The starting design was a nanobody directed at the bacterial UPF0235 protein CBW21_02590. It sat mainly against the target's loops, using CDR2 and CDR3 with help from CDR1 and the framework. All structures and binding effects described here were computed, not measured.

Target sequence: MKPWLSCHDGHVRLTLHVQPGAKKTEAAGEHGECLKLRLAAPPVDGKANAALLAWLADRFGVAKRDVELLSGDKSRHKVVRIACGLDAAEALDRLGFH

Starting nanobody: DVQLVESGGGLVQPGGSLRLSCAASGFTFDDYLMGWFRQAPGKEREFIGSINLGSGDIFYAVSEKGRFTISRDNSKNTLYLQMNSLRPEDTAVYYCAAISLDDESLSFKYWGQGTLVTVSS

Here is the predicted structure of the unmutated complex.
């Protein structure tokens, strides 16, 4: 079980360390107990958050309103909750873990 | 101590070019994300682009039309902004900024004092 991933009552929760200013958005291993995510977005507060939430919505096949930033508005360390019916194996697959 | 010093600003005619420099000191160059910003009179500070000095990845603001190019010289710990086809709307104070790649903050922490670019007939 990954420390950065939990699945509960139709929700997936991710604990992330995001690095904005990347050419491509992708999972890039782990940073401490977080999933490391390179983010193709400007390294400025609101724009990085919007890009993150939009990318996760696309990867998980949900509406943008179904992706919620629970903490880390101004931090690279973020907790996100996704309203979806996926289990842990399916969530890992959506993030590119095979 | 991290220090950033911009230079290269000045008065230029529309259609002209300038290259701005940002001399950096006080950190291991490859461990930082650096960026260029500008602030026109009466406007909010605007992001231009950034470079991850570790990976070499460069990211430009969506509003750029390919007129600006970010580059670097690691032997001099210097970041550059090449600006071509300048327009009066490009008149602003230009800032370089830096943050450690390992920092938890999304906001740039270190800022230069800025260099003024004036584009006028």
């Amino acid at each position: 079980m990954k420390p950065w991933l939990s699945c509960h009552d139709g929700h997936v929760r991710l604990t992330l360390h995001v690095q904005p200013g990347a050419k491509k958005t992708e999972a890039a291993g782990e940073h401490g107990e977080c999933l490391k995510l390179r983010l193709a977005a400007p390294p400025v507060d609101g724009k990085a958050n919007a890009a993150l939430l939009a990318w996760l919505a696309d990867r998980f096949g949900v509406a943008k309103r179904d992706v919620e930033l629970l903490s880390g508005d101004k931090s690279r360390h973020k907790v996100v909750r996704i309203a979806c019916g996926l289990d842990a194996a399916e969530a890992l697959d959506r993030l590119g873990f095979h | 101590d991290v220090q950033l010093v911009e230079s290269g600003g000045g008065l230029v005619q529309p259609g002209g070019s300038l290259r701005l420099s940002c001399a950096a000191s006080g950190f291991t160059f490859d461990d930082y994300l650096m960026g260029w910003f500008r602030q026109a009179p009466g406007k909010e500070r605007e992001f231009i682009g950034s470079i991850n000095l570790g990976s070499g990845d460069i990211f430009y603001a969506v509003s750029e039309k390919g007129r600006f190019t970010i580059s670097r010289d690691n032997s001099k710990n210097t970041l550059y902004l090449q600006m071509n086809s300048l327009r009066p709307e490009d008149t602003a104070v230009y800032y370089c900024a830096a943050i450690s790649l390992d920092d938890e903050s999304l906001s740039f922490k270190y800022w230069g004092q800025g260099t003024l670019v004036t584009v006028s007939s």

Residues are numbered sequentially along each chain, not by an antibody scheme. The binder's Leu33, Phe37, Phe47, Ser50 and Phe108 gathered around a nonpolar stretch of the target, Pro42, Pro43 and Val44. Beside them, binder Phe59 lay across target Gly21 and Ala40 to Pro42. CDR3 hydrogen-bonded to target Arg76 through its backbone and set its Leu106 against the surface around target Ala48 and Lys74.

## Trial 1: position 101

Leu101 to Arg, in CDR3, made predicted affinity fall. The leucine's backbone had hydrogen-bonded to target Arg76, whereas the arginine variant could not be placed reliably on the target. A backbone contact does not explain why the side chain mattered. The starting design remained the current lead.

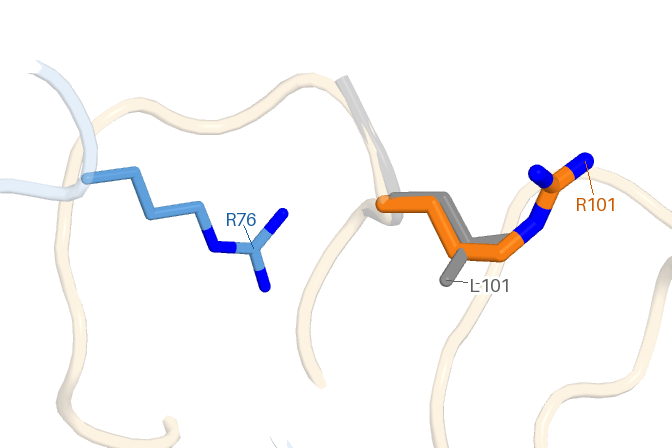
Leu101 to Arg is shown near target Arg76, with the old side chain in gray, the new one in orange and target residues in blue. Dashes in these pictures mark polar contacts in a single prediction; the description keeps to bonds found in a majority of the models.

## Trial 2: position 108

With Phe108 to Tyr, predicted affinity fell. This CDR3 ring had rested on target Pro43, and the variant had no dependable binding arrangement. Tyrosine adds only a hydroxyl, so the site may have lacked room or a partner for a polar group. Phenylalanine stayed.

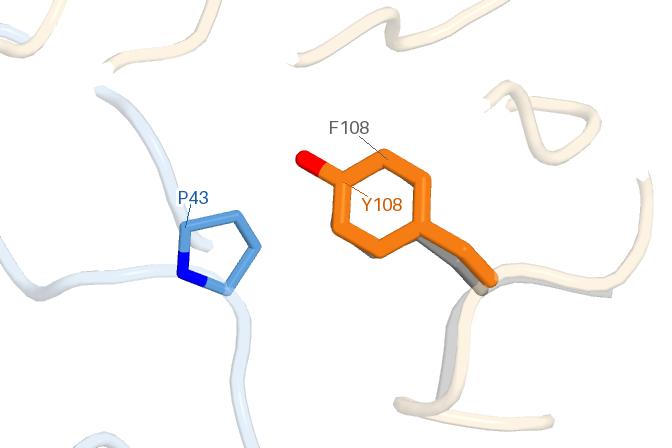
Phe108 to Tyr is shown beside target Pro43.

## Trial 3: position 59

Changing Phe59 to Val lowered predicted affinity. The CDR2 phenylalanine had covered target Gly21, Ala40, Ala41 and Pro42, while the valine variant's placement was uncertain. A short, branched side chain probably could not span both target loops, and the substitution was dropped.

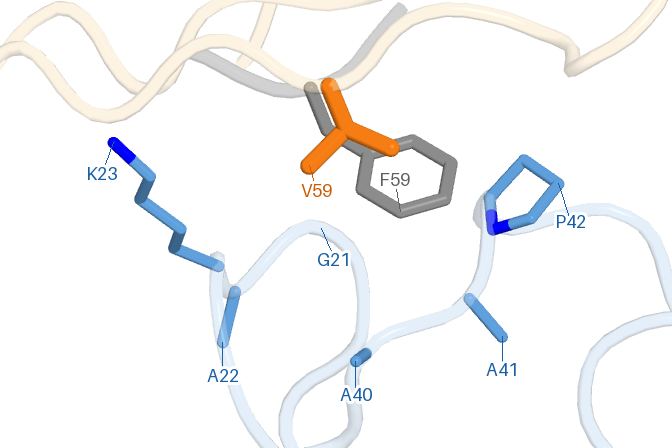
Phe59 to Val is shown with target Gly21 to Lys23 and Ala40 to Pro42.

## Trial 4: positions 102 and 106

Asp102 to Tyr and Leu106 to Lys together brought a fall in predicted affinity. Asp102 had only grazed target Arg76. Leu106 had packed against target Pro20, Asp45, Ala48 and Lys74 to Arg76, sharing a backbone hydrogen bond with Lys74.

No convincing complex emerged. A lysine might be repelled by this basic part of the target, but its effect could not be separated from the tyrosine's. Neither was kept.

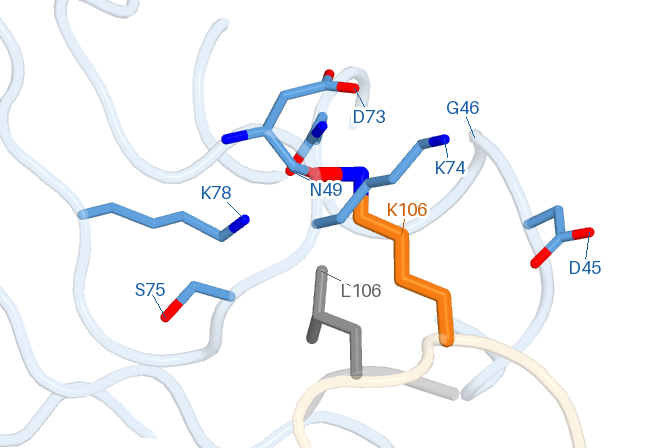
Leu106 to Lys is shown among target residues including Asp45, Asp73, Lys74 and Lys78.

## Trial 5: positions 50 and 57

Ser50 to Tyr and Asp57 to Tyr together brought a rise in predicted affinity. Ser50 had touched target Pro43. Tyr50 kept that contact, reached target Gly21 and Pro42, and hydrogen-bonded to the Gly21 backbone. Asp57 had scarcely met target Gly21 and Lys23, whereas Tyr57 lay against target Ala22 and Lys23. Aromatic rings offer broad surfaces that can cover small residues and the hydrocarbon stem of a lysine, which may explain the gain.

Elsewhere, binder Asn52 gained a hydrogen bond to the backbone of target Gly21, Ile99 met target Pro43, and the Leu101 backbone bonded to target Gln19. Binder Phe47 lost target Pro43, and Phe59 lost target Gly21 and Ala40. The double variant became the current lead, with each tyrosine's share unresolved.

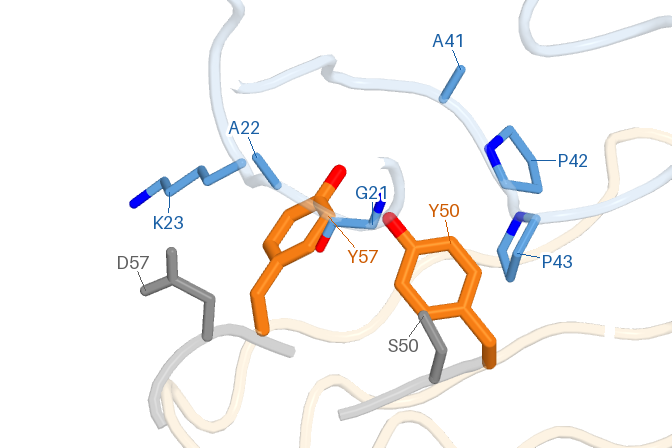
Ser50 to Tyr and Asp57 to Tyr are shown with target Gly21 to Lys23 and Ala41 to Pro43.

## Trial 6: positions 33 and 104

When Leu33 to Gln was combined with Glu104 to Ser, predicted affinity fell sharply. In the current lead, Leu33 of CDR1 touched target Gly21 and Pro43, while Glu104 only brushed target His17, Ser75 and Arg76. The variant could not be positioned with confidence and was set aside. A polar amide may have suited the nonpolar patch poorly, although either substitution could have been responsible.

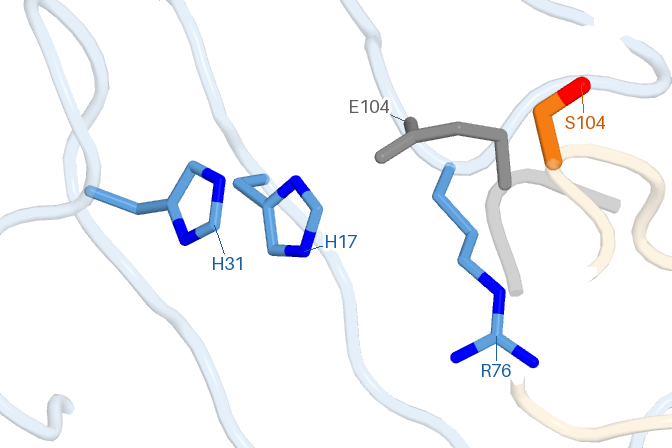
Glu104 to Ser is shown with target His17, His31 and Arg76.

## Trial 7: positions 52 and 101

Asn52 to Gly with Leu101 to Trp produced a large fall in predicted affinity. Asn52 had hydrogen-bonded to the backbone of target Gly21, and glycine made no lasting contact. Trp101 kept the backbone bond to target Arg76 but not the one to Gln19. Binder Ser107 exchanged its bond to the backbone of target Asp45 for packing against target Val44 and Asp45, and binder Phe47 reached target Lys47.

The added packing apparently did not offset the lost hydrogen bonds, and glycine may also have loosened CDR2. The pair was discarded without either being singled out.

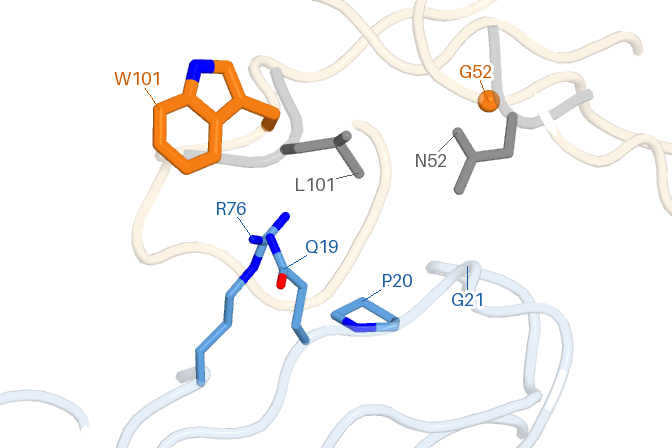
Asn52 to Gly and Leu101 to Trp are shown with target Gln19, Pro20, Gly21 and Arg76.

## Trial 8: position 57

Returning Tyr57 to Asp lowered predicted affinity. The ring had lain against target Ala22 and Lys23, but aspartate held no steady contact, despite having the opposite charge to lysine. Binder Phe59 also lost target Pro42, Leu101 its bond to target Gln19, and Ser107 its bond to the backbone of target Asp45.

This trial isolated one substitution from trial 5 and suggested that covering this surface mattered more than offering it a charge. Tyr57 stayed.

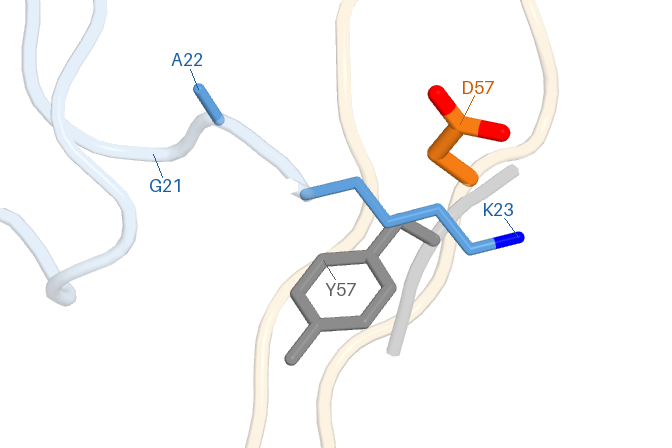
Tyr57 to Asp is shown beside target Gly21, Ala22 and Lys23.

## Trial 9: positions 105 and 108

With Ser105 to Asp and Phe108 to Tyr, predicted affinity fell steeply. The Ser105 backbone had bonded to target Arg76. Phe108 had covered target Pro43 and Val44 and shared a backbone hydrogen bond with Pro43. The variant gave no trustworthy complex and was dropped. Tyr108 had been unfavorable alone in trial 2, so it plausibly contributed, while the aspartate's part was unknown.

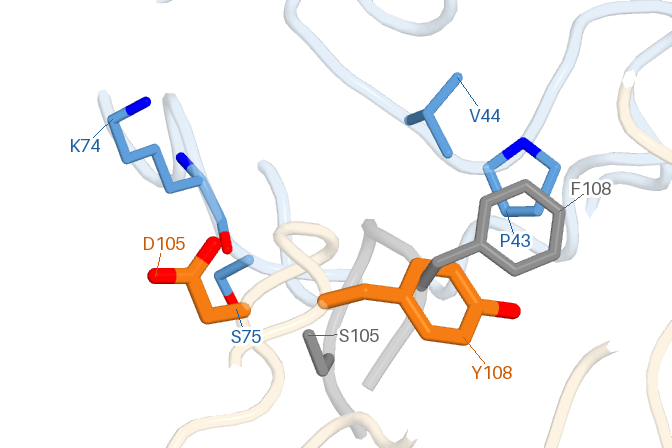
Ser105 to Asp and Phe108 to Tyr are shown with target Pro43, Val44, Lys74 and Ser75.

## Trial 10: position 107

Ser107 to Arg caused a large fall in predicted affinity. The serine had hydrogen-bonded to both the side chain and the backbone of target Asp45. Arginine might have paired with that acid, but it lay near the like charge of target Lys74. Binder Tyr50 and Ile99 both lost target Pro43, although Leu106 gained contact with target Arg76. Repulsion, bulk and the missing hydrogen bonds were all plausible causes, and serine was retained.

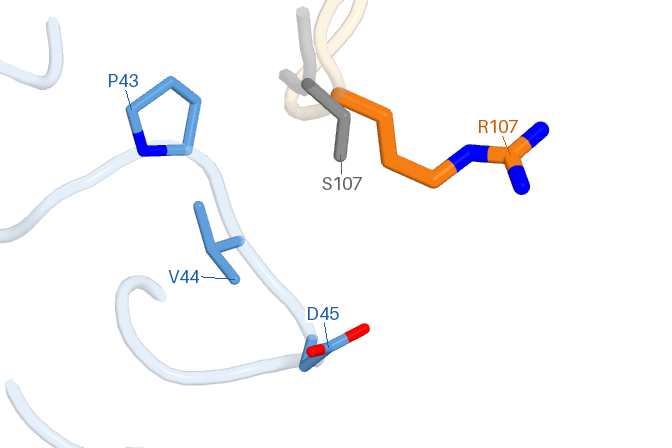
Ser107 to Arg is shown with target Pro43, Val44 and Asp45.

## Trial 11: positions 50 and 106

When Tyr50 to Ser was combined with Leu106 to Asp, predicted affinity rose. Serine gave up the tyrosine's contacts with target Gly21 and only skimmed target Pro42 and Pro43. Leu106 had touched target Pro20, Ala48, Lys74 and Lys78. Asp106 kept all but Pro20, adding a salt bridge to Lys78 and a backbone hydrogen bond with Lys74.

Binder Asn52 and Phe59 now packed against target Gly21, and Phe59 regained target Ala40. The bonds from Leu101 to target Gln19 and from Ser107 to target Asp45 disappeared. Charge pairing was a likely source of the gain, though the smaller residue at 50 may also have let CDR2 settle. Both substitutions entered the current lead.

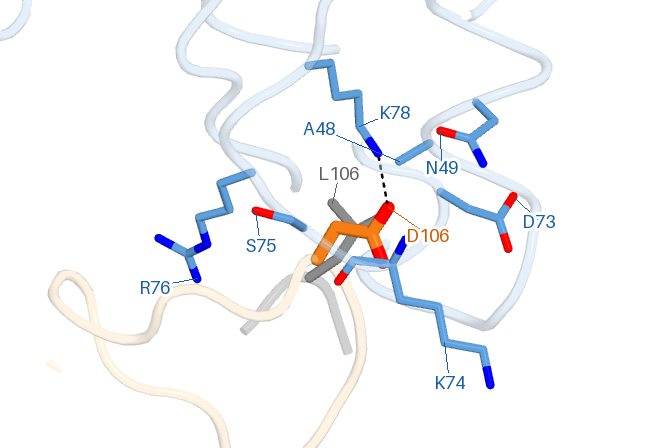
Leu106 to Asp is shown among target residues including Ala48, Lys74, Arg76 and Lys78.

## Trial 12: position 59

After Phe59 to Met, predicted affinity fell. Methionine reached the same target residues as the ring: Gly21, Ala40, Ala41 and Pro42. However, binder Asn52 lost its packing against target Gly21, Ile99 lost target Pro43, and the Asp103 backbone lost its bond to target Arg76. Taken with the valine result, this suggested that a flat, rigid ring supported the interface better than an aliphatic side chain. Phe59 was kept.

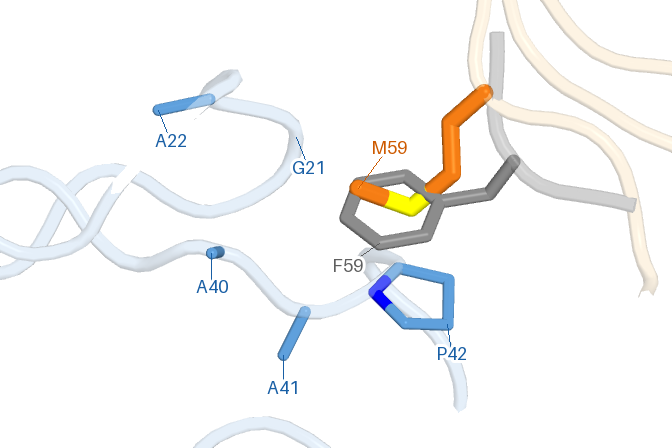
Phe59 to Met is shown with target Gly21, Ala22 and Ala40 to Pro42.

## Trial 13: positions 59 and 107

Pairing Phe59 to Tyr with Ser107 to Asp sent predicted affinity sharply down. Phe59 had covered target Gly21 and Ala40 to Pro42, and Ser107 had rested against target Val44. The variant's binding geometry was unresolved. The hydroxyl may have fitted poorly on a nonpolar surface, or the aspartate may have been repelled by target Asp45. Neither substitution was carried forward.

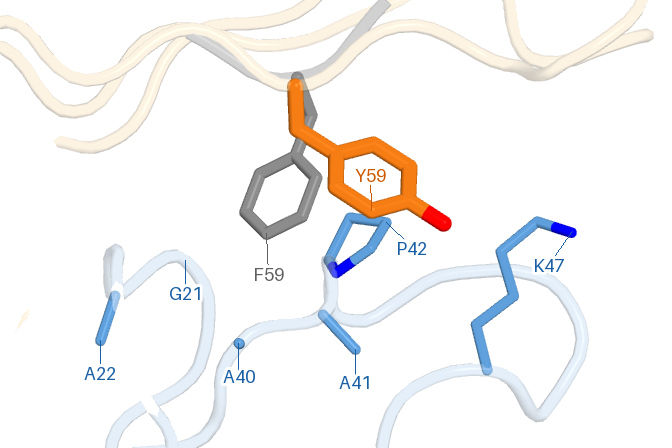
Phe59 to Tyr is shown with target Gly21, Ala22, Ala40 to Pro42 and Lys47.

## Trial 14: positions 57 and 104

Tyr57 to Asn with Glu104 to Asp lowered predicted affinity greatly. Tyr57 had leaned on target Lys23, while Glu104 had hydrogen-bonded to target His77 and, backbone to backbone, to target Arg76. No reliable placement was found for the variant. Both new side chains were shorter and may have failed to reach their partners, but their effects were not separated. The current lead stood.

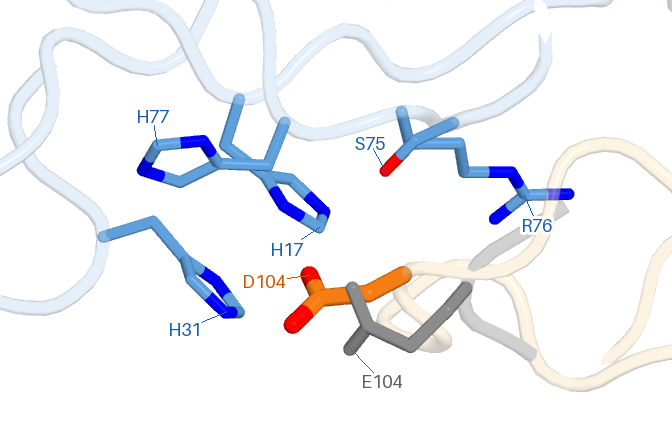
Glu104 to Asp is shown with target His17, His31 and Ser75 to His77.

## Trial 15: position 101

Leu101 to Arg, now applied to the current lead, made predicted affinity rise. Both residues bonded to target Arg76 through the backbone, so the contacts did not explain the gain. The same substitution had been unfavorable in trial 1, before Tyr57 and Asp106 were present, showing that a predicted effect can depend on the surrounding sequence. Arg101 was carried forward.

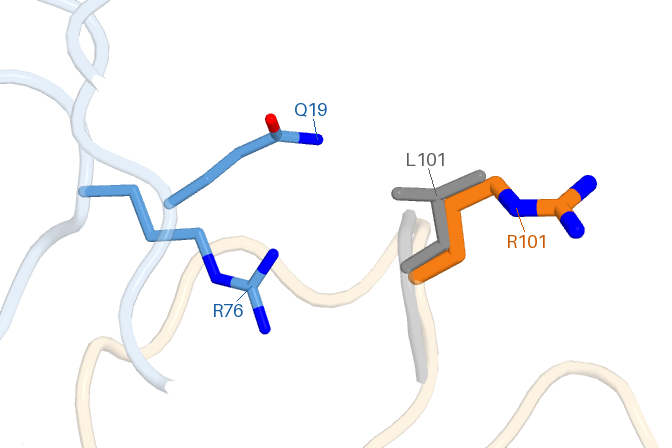
Leu101 to Arg is shown with target Gln19 and Arg76.

## Trial 16: position 106

With Asp106 to Gly, predicted affinity fell steeply. Aspartate had packed against target Ala48, Lys74, Ser75 and Lys78 and formed the salt bridge to Lys78. Glycine kept only the backbone bond with target Lys74. Binder Tyr57 also lost target Ala22, and Ile99 lost target Pro43. The side chain evidently mattered, though glycine removes charge and packing while adding flexibility, so charge alone could not be credited. Asp106 stayed.

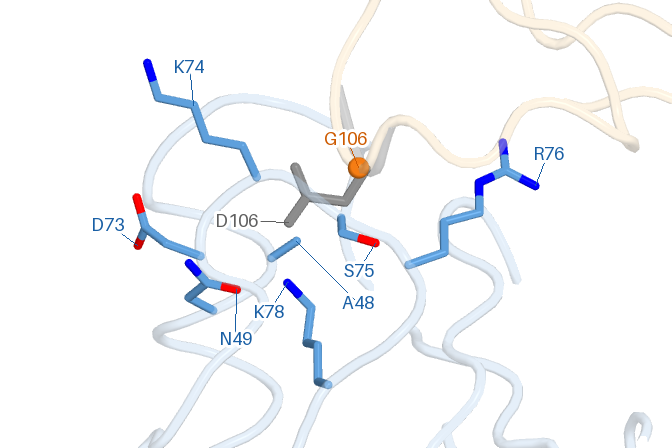
Asp106 to Gly is shown among target residues including Ala48, Lys74, Ser75 and Lys78.

## The final design

The best design overall came from trial 15, and its predicted affinity was far above that of the start. It carried Asp57 to Tyr, Leu101 to Arg and Leu106 to Asp, with position 50 back at serine. Its interface was modelled with confidence.

Final nanobody: DVQLVESGGGLVQPGGSLRLSCAASGFTFDDYLMGWFRQAPGKEREFIGSINLGSGYIFYAVSEKGRFTISRDNSKNTLYLQMNSLRPEDTAVYYCAAISRDDESDSFKYWGQGTLVTVSS

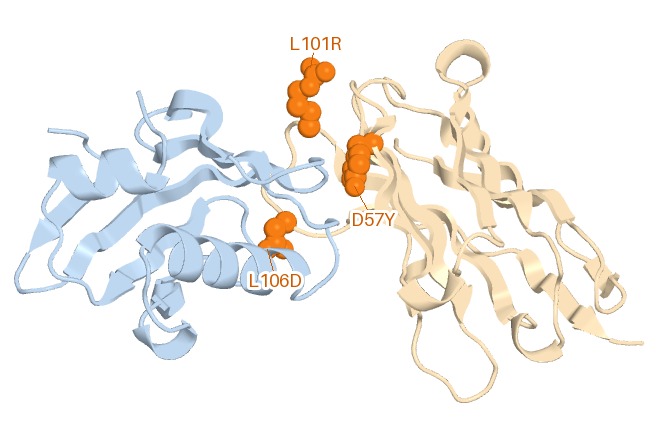
The final complex is shown with the target in pale blue, the binder in pale orange and the side chains that differ from the start as orange spheres.

## What the target wants from a binder

The predictions favored nonpolar cover for target Ala40 to Val44, supplied by binder Leu33, Phe37, Phe47, Phe59, Ile99 and Phe108, with phenylalanine preferred at both 59 and 108. Along target Gly21 to Lys23, they favored the aromatic Tyr57, accompanied by a hydrogen-bonding Asn52. A small serine sufficed at binder position 50.

Against the basic target segment from Lys74 to Lys78, the favored CDR3 bonded to Arg76 through its backbone and placed an aspartate at 106 to pair with Lys78. It retained Glu104 and a small, neutral Ser107. Arg101 helped only in the design that already held Tyr57 and Asp106.

The predictions argued against valine or methionine at binder position 59, tyrosine at 108, aspartate at 57, glycine at 106 and arginine at 107. Substitutions tested only in unfavorable pairs, including Gln33, Gly52, Tyr59, Lys106 and Asp107, warranted caution on weaker evidence.